Target, the CRISPR-associated endoribonuclease Cas6/Csy4 (type I-F) from Pseudomonas: MKPASYVDYTLKVGNRASMDEVAQCAAFLMKALHAGFSEMKDKFALALPHLNEKSPQKKISTFRVFADSMNEHVQLHEFITRSGYLDTHFVASFPKAVPADFAGPYKAFSRIRIKSRAHGVLRLKKMLEVDANGDAWINVQSRENGHRFQMYIQSHTAETGTDGVVNGYGLSQAENLLFLPDL
Starting binder, a 70-residue minibinder: SIEEFLKLLDDPELREAFRKYYKAFILYFRTFLKQIYGVEIENMLDNEELRKIFVKRFKEFIENHKKLEQ

Predicted starting complex, target first:
Amino acid sequence: MKPASYVDYTLKVGNRASMDEVAQCAAFLMKALHAGFSEMKDKFALALPHLNEKSPQKKISTFRVFADSMNEHVQLHEFITRSGYLDTHFVASFPKAVPADFAGPYKAFSRIRIKSRAHGVLRLKKMLEVDANGDAWINVQSRENGHRFQMYIQSHTAETGTDGVVNGYGLSQAENLLFLPDL
Amino acid sequence: SIEEFLKLLDDPELREAFRKYYKAFILYFRTFLKQIYGVEIENMLDNEELRKIFVKRFKEFIENHKKLEQ
Repeated sequence: MKPASYVDYTLKVGNRASMDEVAQCAAFLMKALHAGFSEMKDKFALALPHLNEKSPQKKISTFRVFADSMNEHVQLHEFITRSGYLDTHFVASFPKAVPADFAGPYKAFSRIRIKSRAHGVLRLKKMLEVDANGDAWINVQSRENGHRFQMYIQSHTAETGTDGVVNGYGLSQAENLLFLPDL
Repeated sequence: SIEEFLKLLDDPELREAFRKYYKAFILYFRTFLKQIYGVEIENMLDNEELRKIFVKRFKEFIENHKKLEQ
């Protein structure tokens, strides 16, 4: 995809909202976006523009969704509204343009993976390192099996954009990063 | 109807843009009214403050889209 247009989905939380309140709103938003991304495959990519903020609540306060054009955003918004996902947990912006003269920086967003061979102490150490670094996390319920888990998200920085592959959550695959404008 | 909203726009350039972007703008503005003011869009035309907000928001929407056409 070519990330020429974006919509910001902002969590409707108070200025002093707890992490639990923020996490609940983020989980609802991720559920809505994942449903829309599954309906319109390979059309959207997700960024967290505040991931570099120190506050865990602020890191996930805005979901920035990129698409090729305004048409994709209109279709996504229509889907979310008709499917009953639009509620009091978030507000969507109007679609905005990436400036024609945008020259960087770019960021890719990917899920942090723990190697399948990791066991016991090694797995725990990795999880503690993620928590200590203050990496962003989102509570997710799998659409396929209903299991709940925490999805940890990291970013990568580049000077130029690239074509890449995203999953059903709009996140880059580790071997093929999609670098999005860092606006 | 589109004609009722066009009456709120005095500027010929804004009216022309509204005809072009009407469906997209109304889709977003409908949800904005409901989420922020608790008002259905069918009822906004009787409220002067909401009519002013409509005009202001449409001008902002068009300014963003002028950047896309360059």

The target is an enzyme that cuts CRISPR RNA. The site considered here joins three kinds of structure: a helix with Met70, His73, Val74, His77 and Glu78; strands with Ser5, Phe90, Val91 and Ala92; and loops with Lys12, Asp68, Ser69, Leu86, Asp87 and the run from Ser93 through Phe94, Pro95 and Lys96 to Ala97. It is largely nonpolar, with polar and charged groups around it. All structures and binding outcomes below are computed from models of the two proteins together; none is a laboratory measurement. For the starting binder, the model finds no placement on the target that it trusts. Each candidate changes the current lead, which at first is the starting binder.

Problem: Phe25 sits in the binder's second helix. What happens with Phe25Ala, which swaps a large aromatic ring for a single methyl group?

Solution: The candidate is predicted to bind more weakly, so the starting binder stays the lead. Neither version has a trusted placement, so no contacts can be compared. The loss of a large nonpolar surface may be the reason.

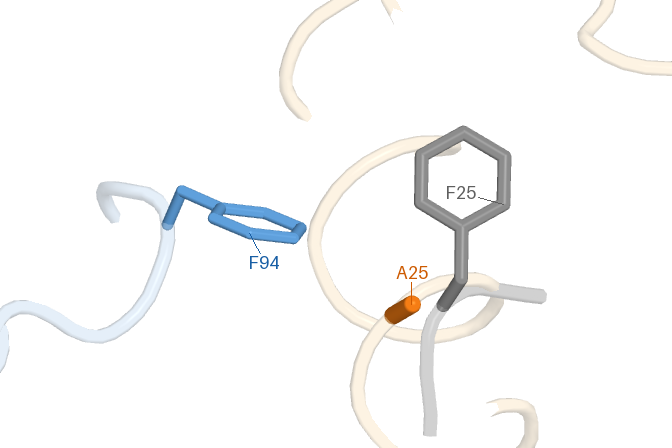
Phe25Ala beside the target's Phe94, with the old side chain in gray, the new one in orange and the target's residues in blue. Here and below, any dashes link polar atoms that lie close in one sampled model; the text follows the consensus of the predictions, so the two can differ.

Problem: Phe61 lies in the binder's third helix. Can Phe61Leu, which stays nonpolar but gives up the aromatic ring, do the same job?

Solution: By the model, this candidate is less likely to bind, and it is set aside. The placement is uncertain before and after, so the contacts explain nothing here. Perhaps a nonpolar character alone is not enough and the ring itself matters.

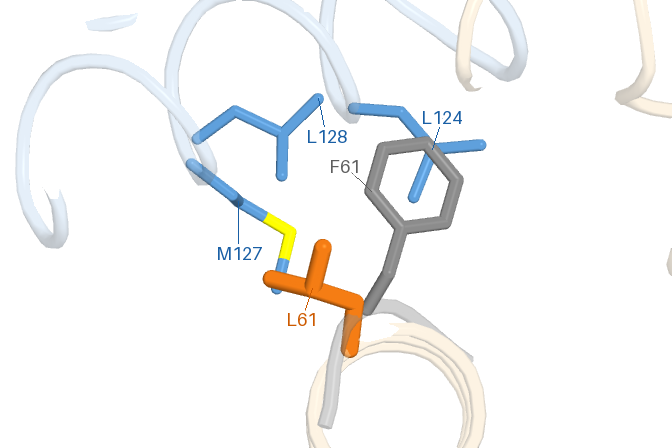
Phe61Leu near the target's Leu124, Met127 and Leu128, with the old binder laid onto the new pose.

Problem: Two neighbors in the second helix change together, Tyr28Asp + Phe29Tyr. One substitution replaces a ring with a small negative charge; the other adds a hydroxyl to a ring. How does the pair fare?

Solution: The pair is computed to be unfavorable, and the lead does not change. With no reliable contacts on either side, and both residues altered at once, the blame cannot be divided. The added polarity and charge may suit a largely nonpolar site poorly.

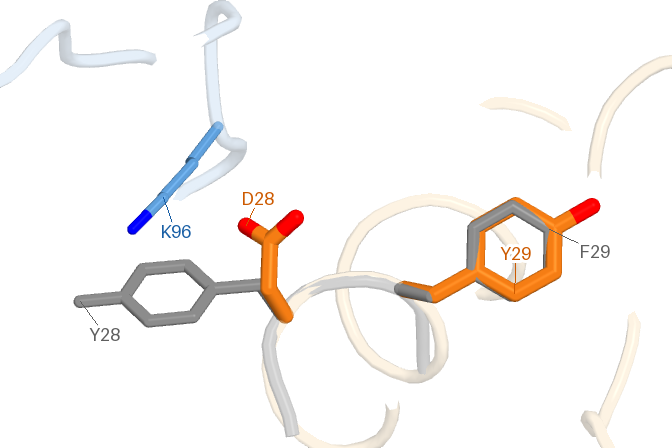
Tyr28Asp + Phe29Tyr near the target's Lys96, with the old binder laid onto the new pose.

Problem: Gln35 is further along the second helix. What does Gln35Pro do, given that proline lacks the backbone hydrogen a helix normally uses?

Solution: A predicted loss, so glutamine stays. No dependable contacts are available for comparison. Proline commonly disturbs helices, and it also removes glutamine's polar side chain; either could contribute.

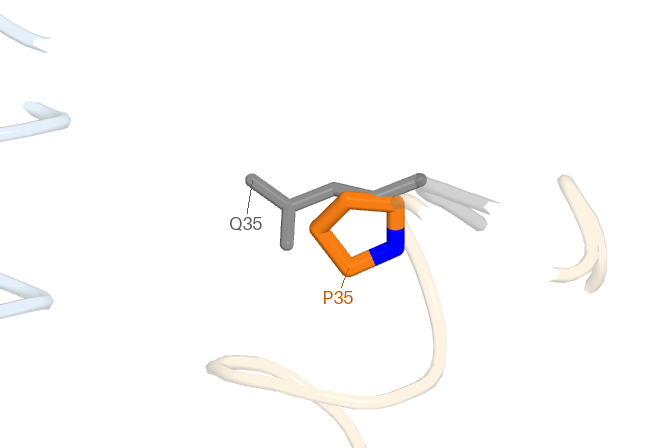
Gln35Pro, with the old binder laid onto the new pose and no target residue close enough to be drawn.

Problem: Return to Phe61 in the third helix. Methionine is long, flexible and nonpolar. Is Phe61Met a workable stand-in for the ring?

Solution: This candidate is predicted to bind worse than the current lead, which is still the starting binder. Once more the modeled placements are too uncertain to compare contacts. The result agrees with the leucine candidate: both lack an aromatic ring.

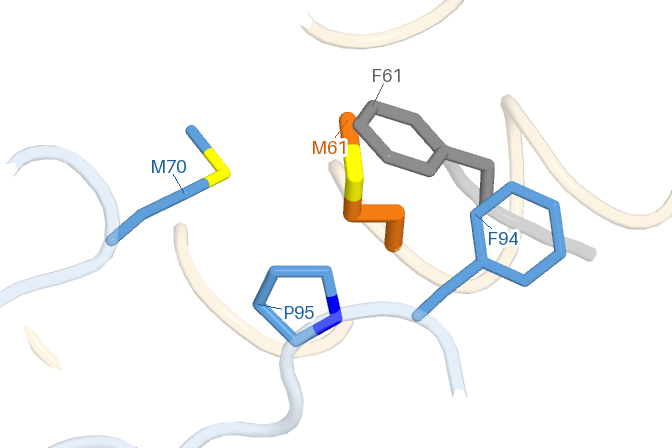
Phe61Met near the target's Met70, Phe94 and Pro95.

Problem: Gln35 is tried again, now as Gln35Tyr. The new side chain can still hydrogen bond, but it is bulkier and aromatic. Is that a good trade?

Solution: The model expects weaker binding, and the substitution is dropped. The contacts are unresolved in both versions. Tyrosine's extra bulk may fit poorly where glutamine is slimmer.

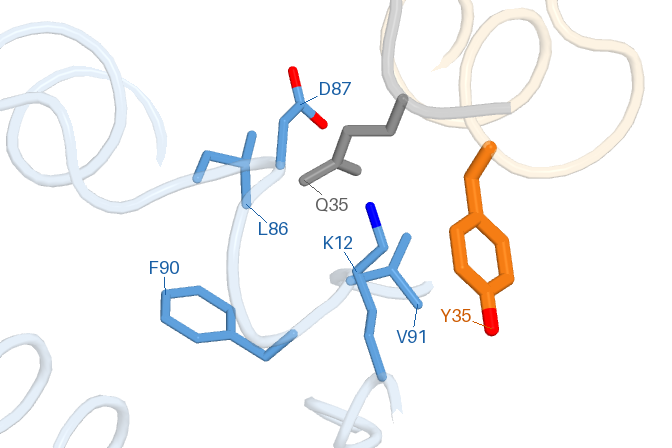
Gln35Tyr near the target's Lys12, Leu86, Asp87, Phe90 and Val91.

Problem: Leu27, in the second helix, is nonpolar. How does the binder respond to Leu27Asn, a side chain of similar size but strongly polar?

Solution: It is less likely to bind, by the model, and leucine is kept. There are still no trusted contacts to account for this. Asparagine's polarity is a plausible cause, since its size is close to leucine's.

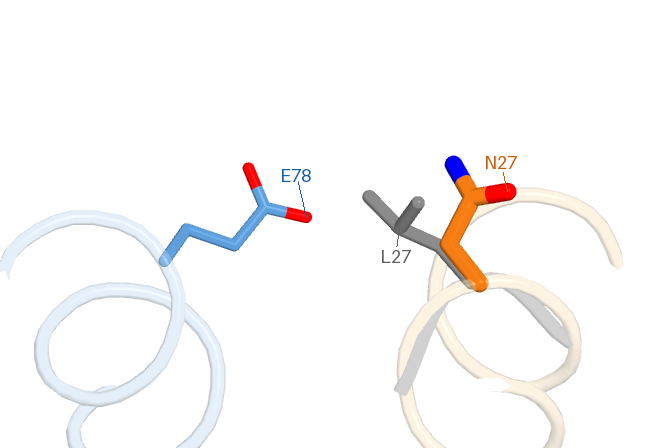
Leu27Asn near the target's Glu78, with the old binder laid onto the new pose.

Problem: Leu68 is near the end of the third helix. Leu68Ile keeps the same atoms and only moves the branch closer to the backbone. Can so small a substitution matter?

Solution: It is predicted to bind far more tightly, and it becomes the current lead. The model now trusts its placement: Ile68 rests against the target's Ser5, Ser69, Met70 and Ala97. Leu68 has no trusted contacts to set beside these, so the size of the gain is not explained. The difference in side-chain shape is the only chemical clue.

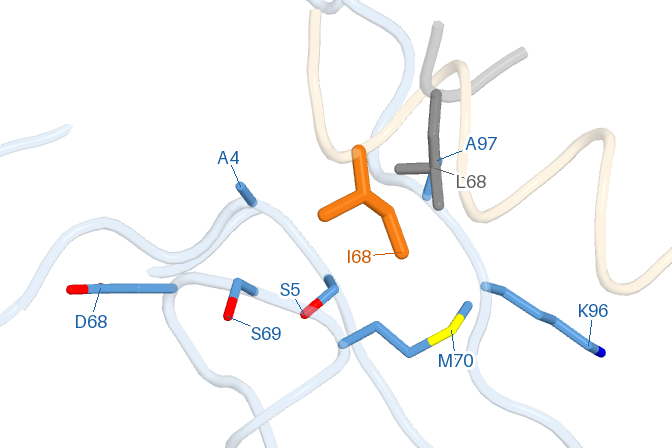
Leu68Ile near the target's Ala4, Ser5, Asp68, Ser69, Met70, Lys96 and Ala97.

Problem: Phe29 and Phe32 are both in the second helix. Phe29Trp + Phe32Gly enlarges one aromatic side chain and deletes the other. Do the two substitutions balance out?

Solution: They are computed to be highly unfavorable, and the lead carrying Ile68 stands. In that lead, both phenylalanines touch the target's Phe94. In the candidate, the trusted placement is gone, and those contacts with it. Losing a whole ring at position 32 may hurt, but the pair does not show which substitution does the damage.

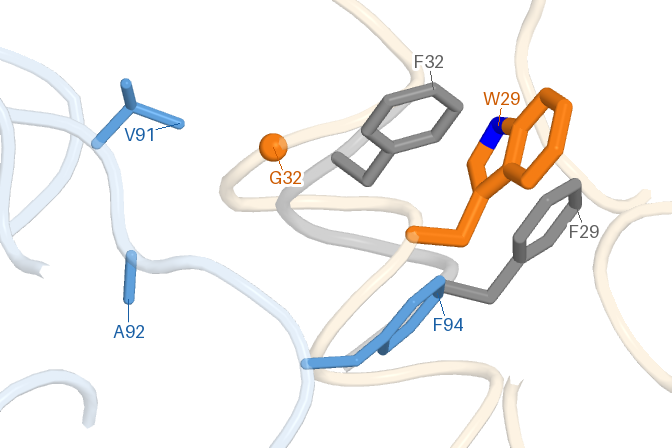
Phe29Trp + Phe32Gly near the target's Val91, Ala92 and Phe94.

Problem: Lys67 neighbors Ile68 in the third helix. Lys67Arg keeps the positive charge but brings a larger, flatter end group. Is the exchange neutral?

Solution: Not according to the prediction, which is for weaker binding; lysine remains. Both side chains lie against the target's Ala97, so the listed contacts do not explain the loss.

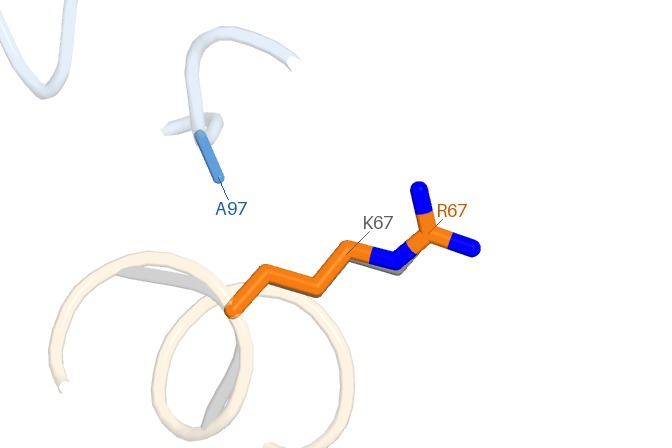
Lys67Arg near the target's Ala97.

Problem: Tyr28 is in the second helix, and Tyr28Phe removes only its hydroxyl. Is the binder better with or without that polar group?

Solution: Without it, the candidate is predicted to bind better, and Phe28 joins the lead. Tyr28's side chain hydrogen bonds to the backbone of the target's His73 and touches Val74, His77, Phe94 and Pro95. Phe28 gives up the hydrogen bond but keeps those neighbors and lies against His73 as well. Elsewhere, Gln35's side chain trades a hydrogen bond to the backbone of Asp87 for one to the backbone of Ala92. A fully nonpolar ring may simply suit these surroundings better.

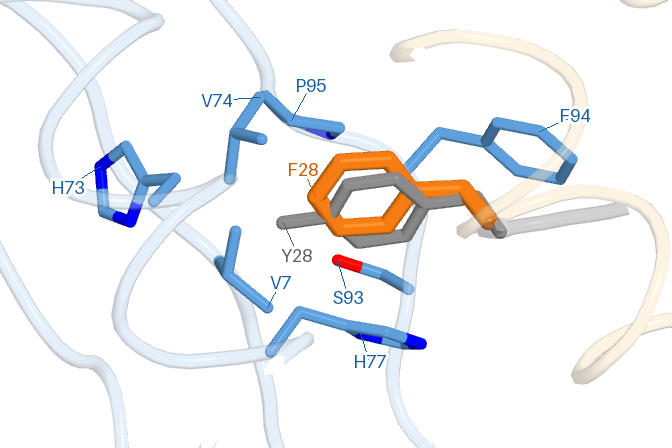
Tyr28Phe near the target's Val7, His73, Val74, His77, Ser93, Phe94 and Pro95.

Problem: Tyr22His + Arg57Lys touches two helices. The first substitution, in the second helix, replaces a large ring with a smaller, more polar one; the second, in the third helix, keeps a positive charge. What is the joint effect?

Solution: A predicted gain, and both substitutions are carried forward. Position 22 has no steady contact with the target in either version, and position 57 rests on Phe94 in both. The contacts therefore give no reason for the improvement, and neither substitution can claim it alone.

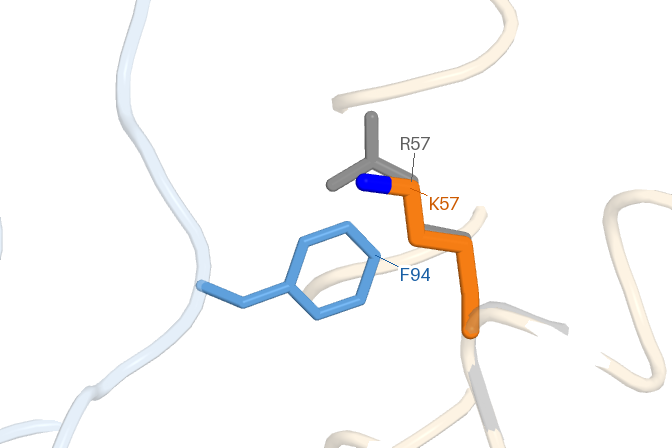
Arg57Lys, from the candidate Tyr22His + Arg57Lys, near the target's Phe94.

Problem: Position 61 in the third helix is tested once more, with Phe61Ile. Does a compact, branched nonpolar side chain serve in place of the ring?

Solution: The candidate is predicted to bind much more weakly, so Phe61 stays. In the lead, it lies against the target's Met70; with isoleucine, the model no longer trusts any placement. Leucine, methionine and isoleucine are all nonpolar and all unfavorable here, which suggests that the aromatic ring is what counts.

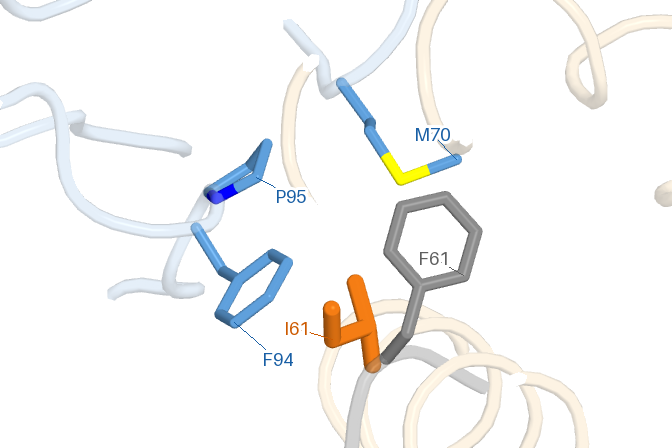
Phe61Ile near the target's Met70, Phe94 and Pro95.

Problem: Asn64Gln + His65Ala alters two adjacent residues in the third helix. One side chain grows slightly longer with the same amide group; the other shrinks to a methyl. Does the pair help or harm?

Solution: It helps, by the model: the candidate is more likely to bind and becomes the lead. Gln64 keeps what Asn64 has, contact with the target's Lys96 and a side-chain hydrogen bond to the backbone of Ala97. His65 rests on Met70, while Ala65 only grazes it. Phe61 now reaches Phe94 too. Less bulk at position 65 may make room for that, but the two substitutions are not tested apart.

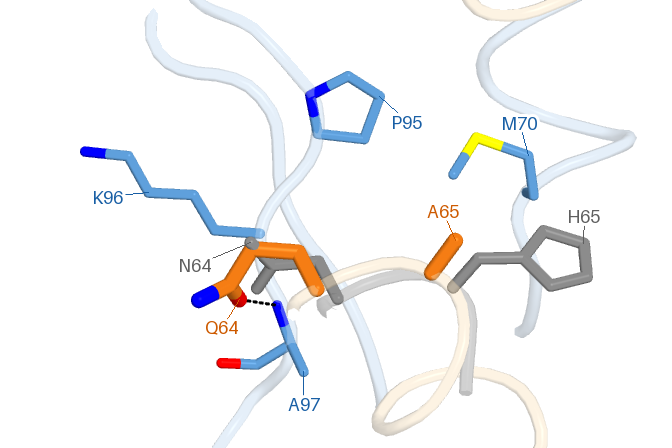
Asn64Gln + His65Ala near the target's Met70, Pro95, Lys96 and Ala97.

Problem: Phe25 in the second helix comes up again, this time as Phe25Glu. How does a negative charge fare where the ring was?

Solution: Very poorly: binding is predicted to be far weaker, and the lead is unchanged. Phe25 rests against the target's Phe94, whereas Glu25 makes only slight contact with Met70 and Val74. Other contacts shift as well. Leu27 loses Val74, Phe29 loses Phe94, and Thr31 loses a hydrogen bond to His77, while Gln64 gains Phe94 and Ile68 gains Met70. Alanine is also unfavorable here, so the missing ring is a likely cause, and the charge may add to it.

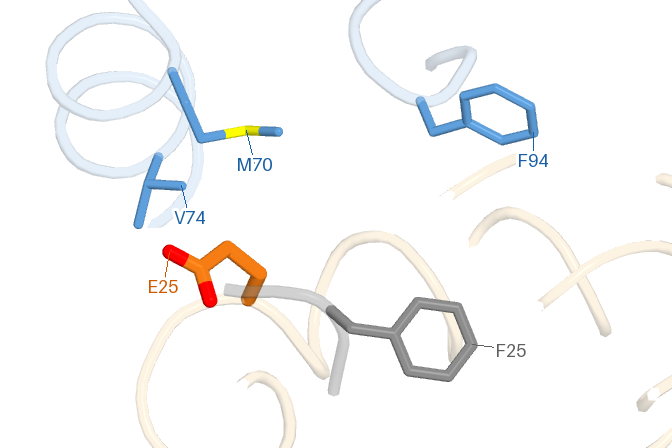
Phe25Glu near the target's Met70, Val74 and Phe94.

The best design overall carries Tyr22His, Phe28, Lys57, Gln64, Ala65 and Ile68, and is predicted to bind far better than the starting binder: SIEEFLKLLDDPELREAFRKYHKAFILFFRTFLKQIYGVEIENMLDNEELRKIFVKKFKEFIEQAKKIEQ

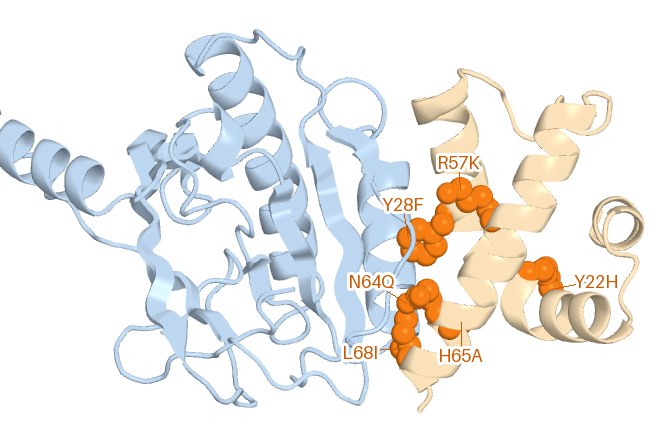
The whole complex, with the target in pale blue, the binder in pale orange and the side chains that differ from the start as orange spheres.

What does this target want from a binder? The predictions favor a cluster of aromatic rings around Phe94. Binder positions 25, 28, 29, 32 and 61 all supply phenylalanine there. The evidence is firmest at 25 and 61, where every replacement tried is unfavorable, and at 28, where phenylalanine beats tyrosine. At 29 and 32 it comes only from paired substitutions. Position 27 favors nonpolar leucine, which lies against Val74, His77 and Glu78.

Polar side chains earn a place at particular spots. Gln35 hydrogen bonds to the backbones of Phe90 and Ala92, and both proline and tyrosine are unfavorable there. Thr31 hydrogen bonds to His77, though no candidate changes it directly. Gln64 hydrogen bonds to the backbone of Ala97, but its benefit is not separated from that of Ala65. Near the end of the third helix, isoleucine is favored over leucine at 68, and lysine over arginine at 67.

The predictions advise against putting a charge at position 25, removing the ring at 61, or making leucine 27 polar. They also counsel caution with substitutions that look conservative: Leu68Ile and Lys67Arg both change the outcome in ways the contacts do not fully explain.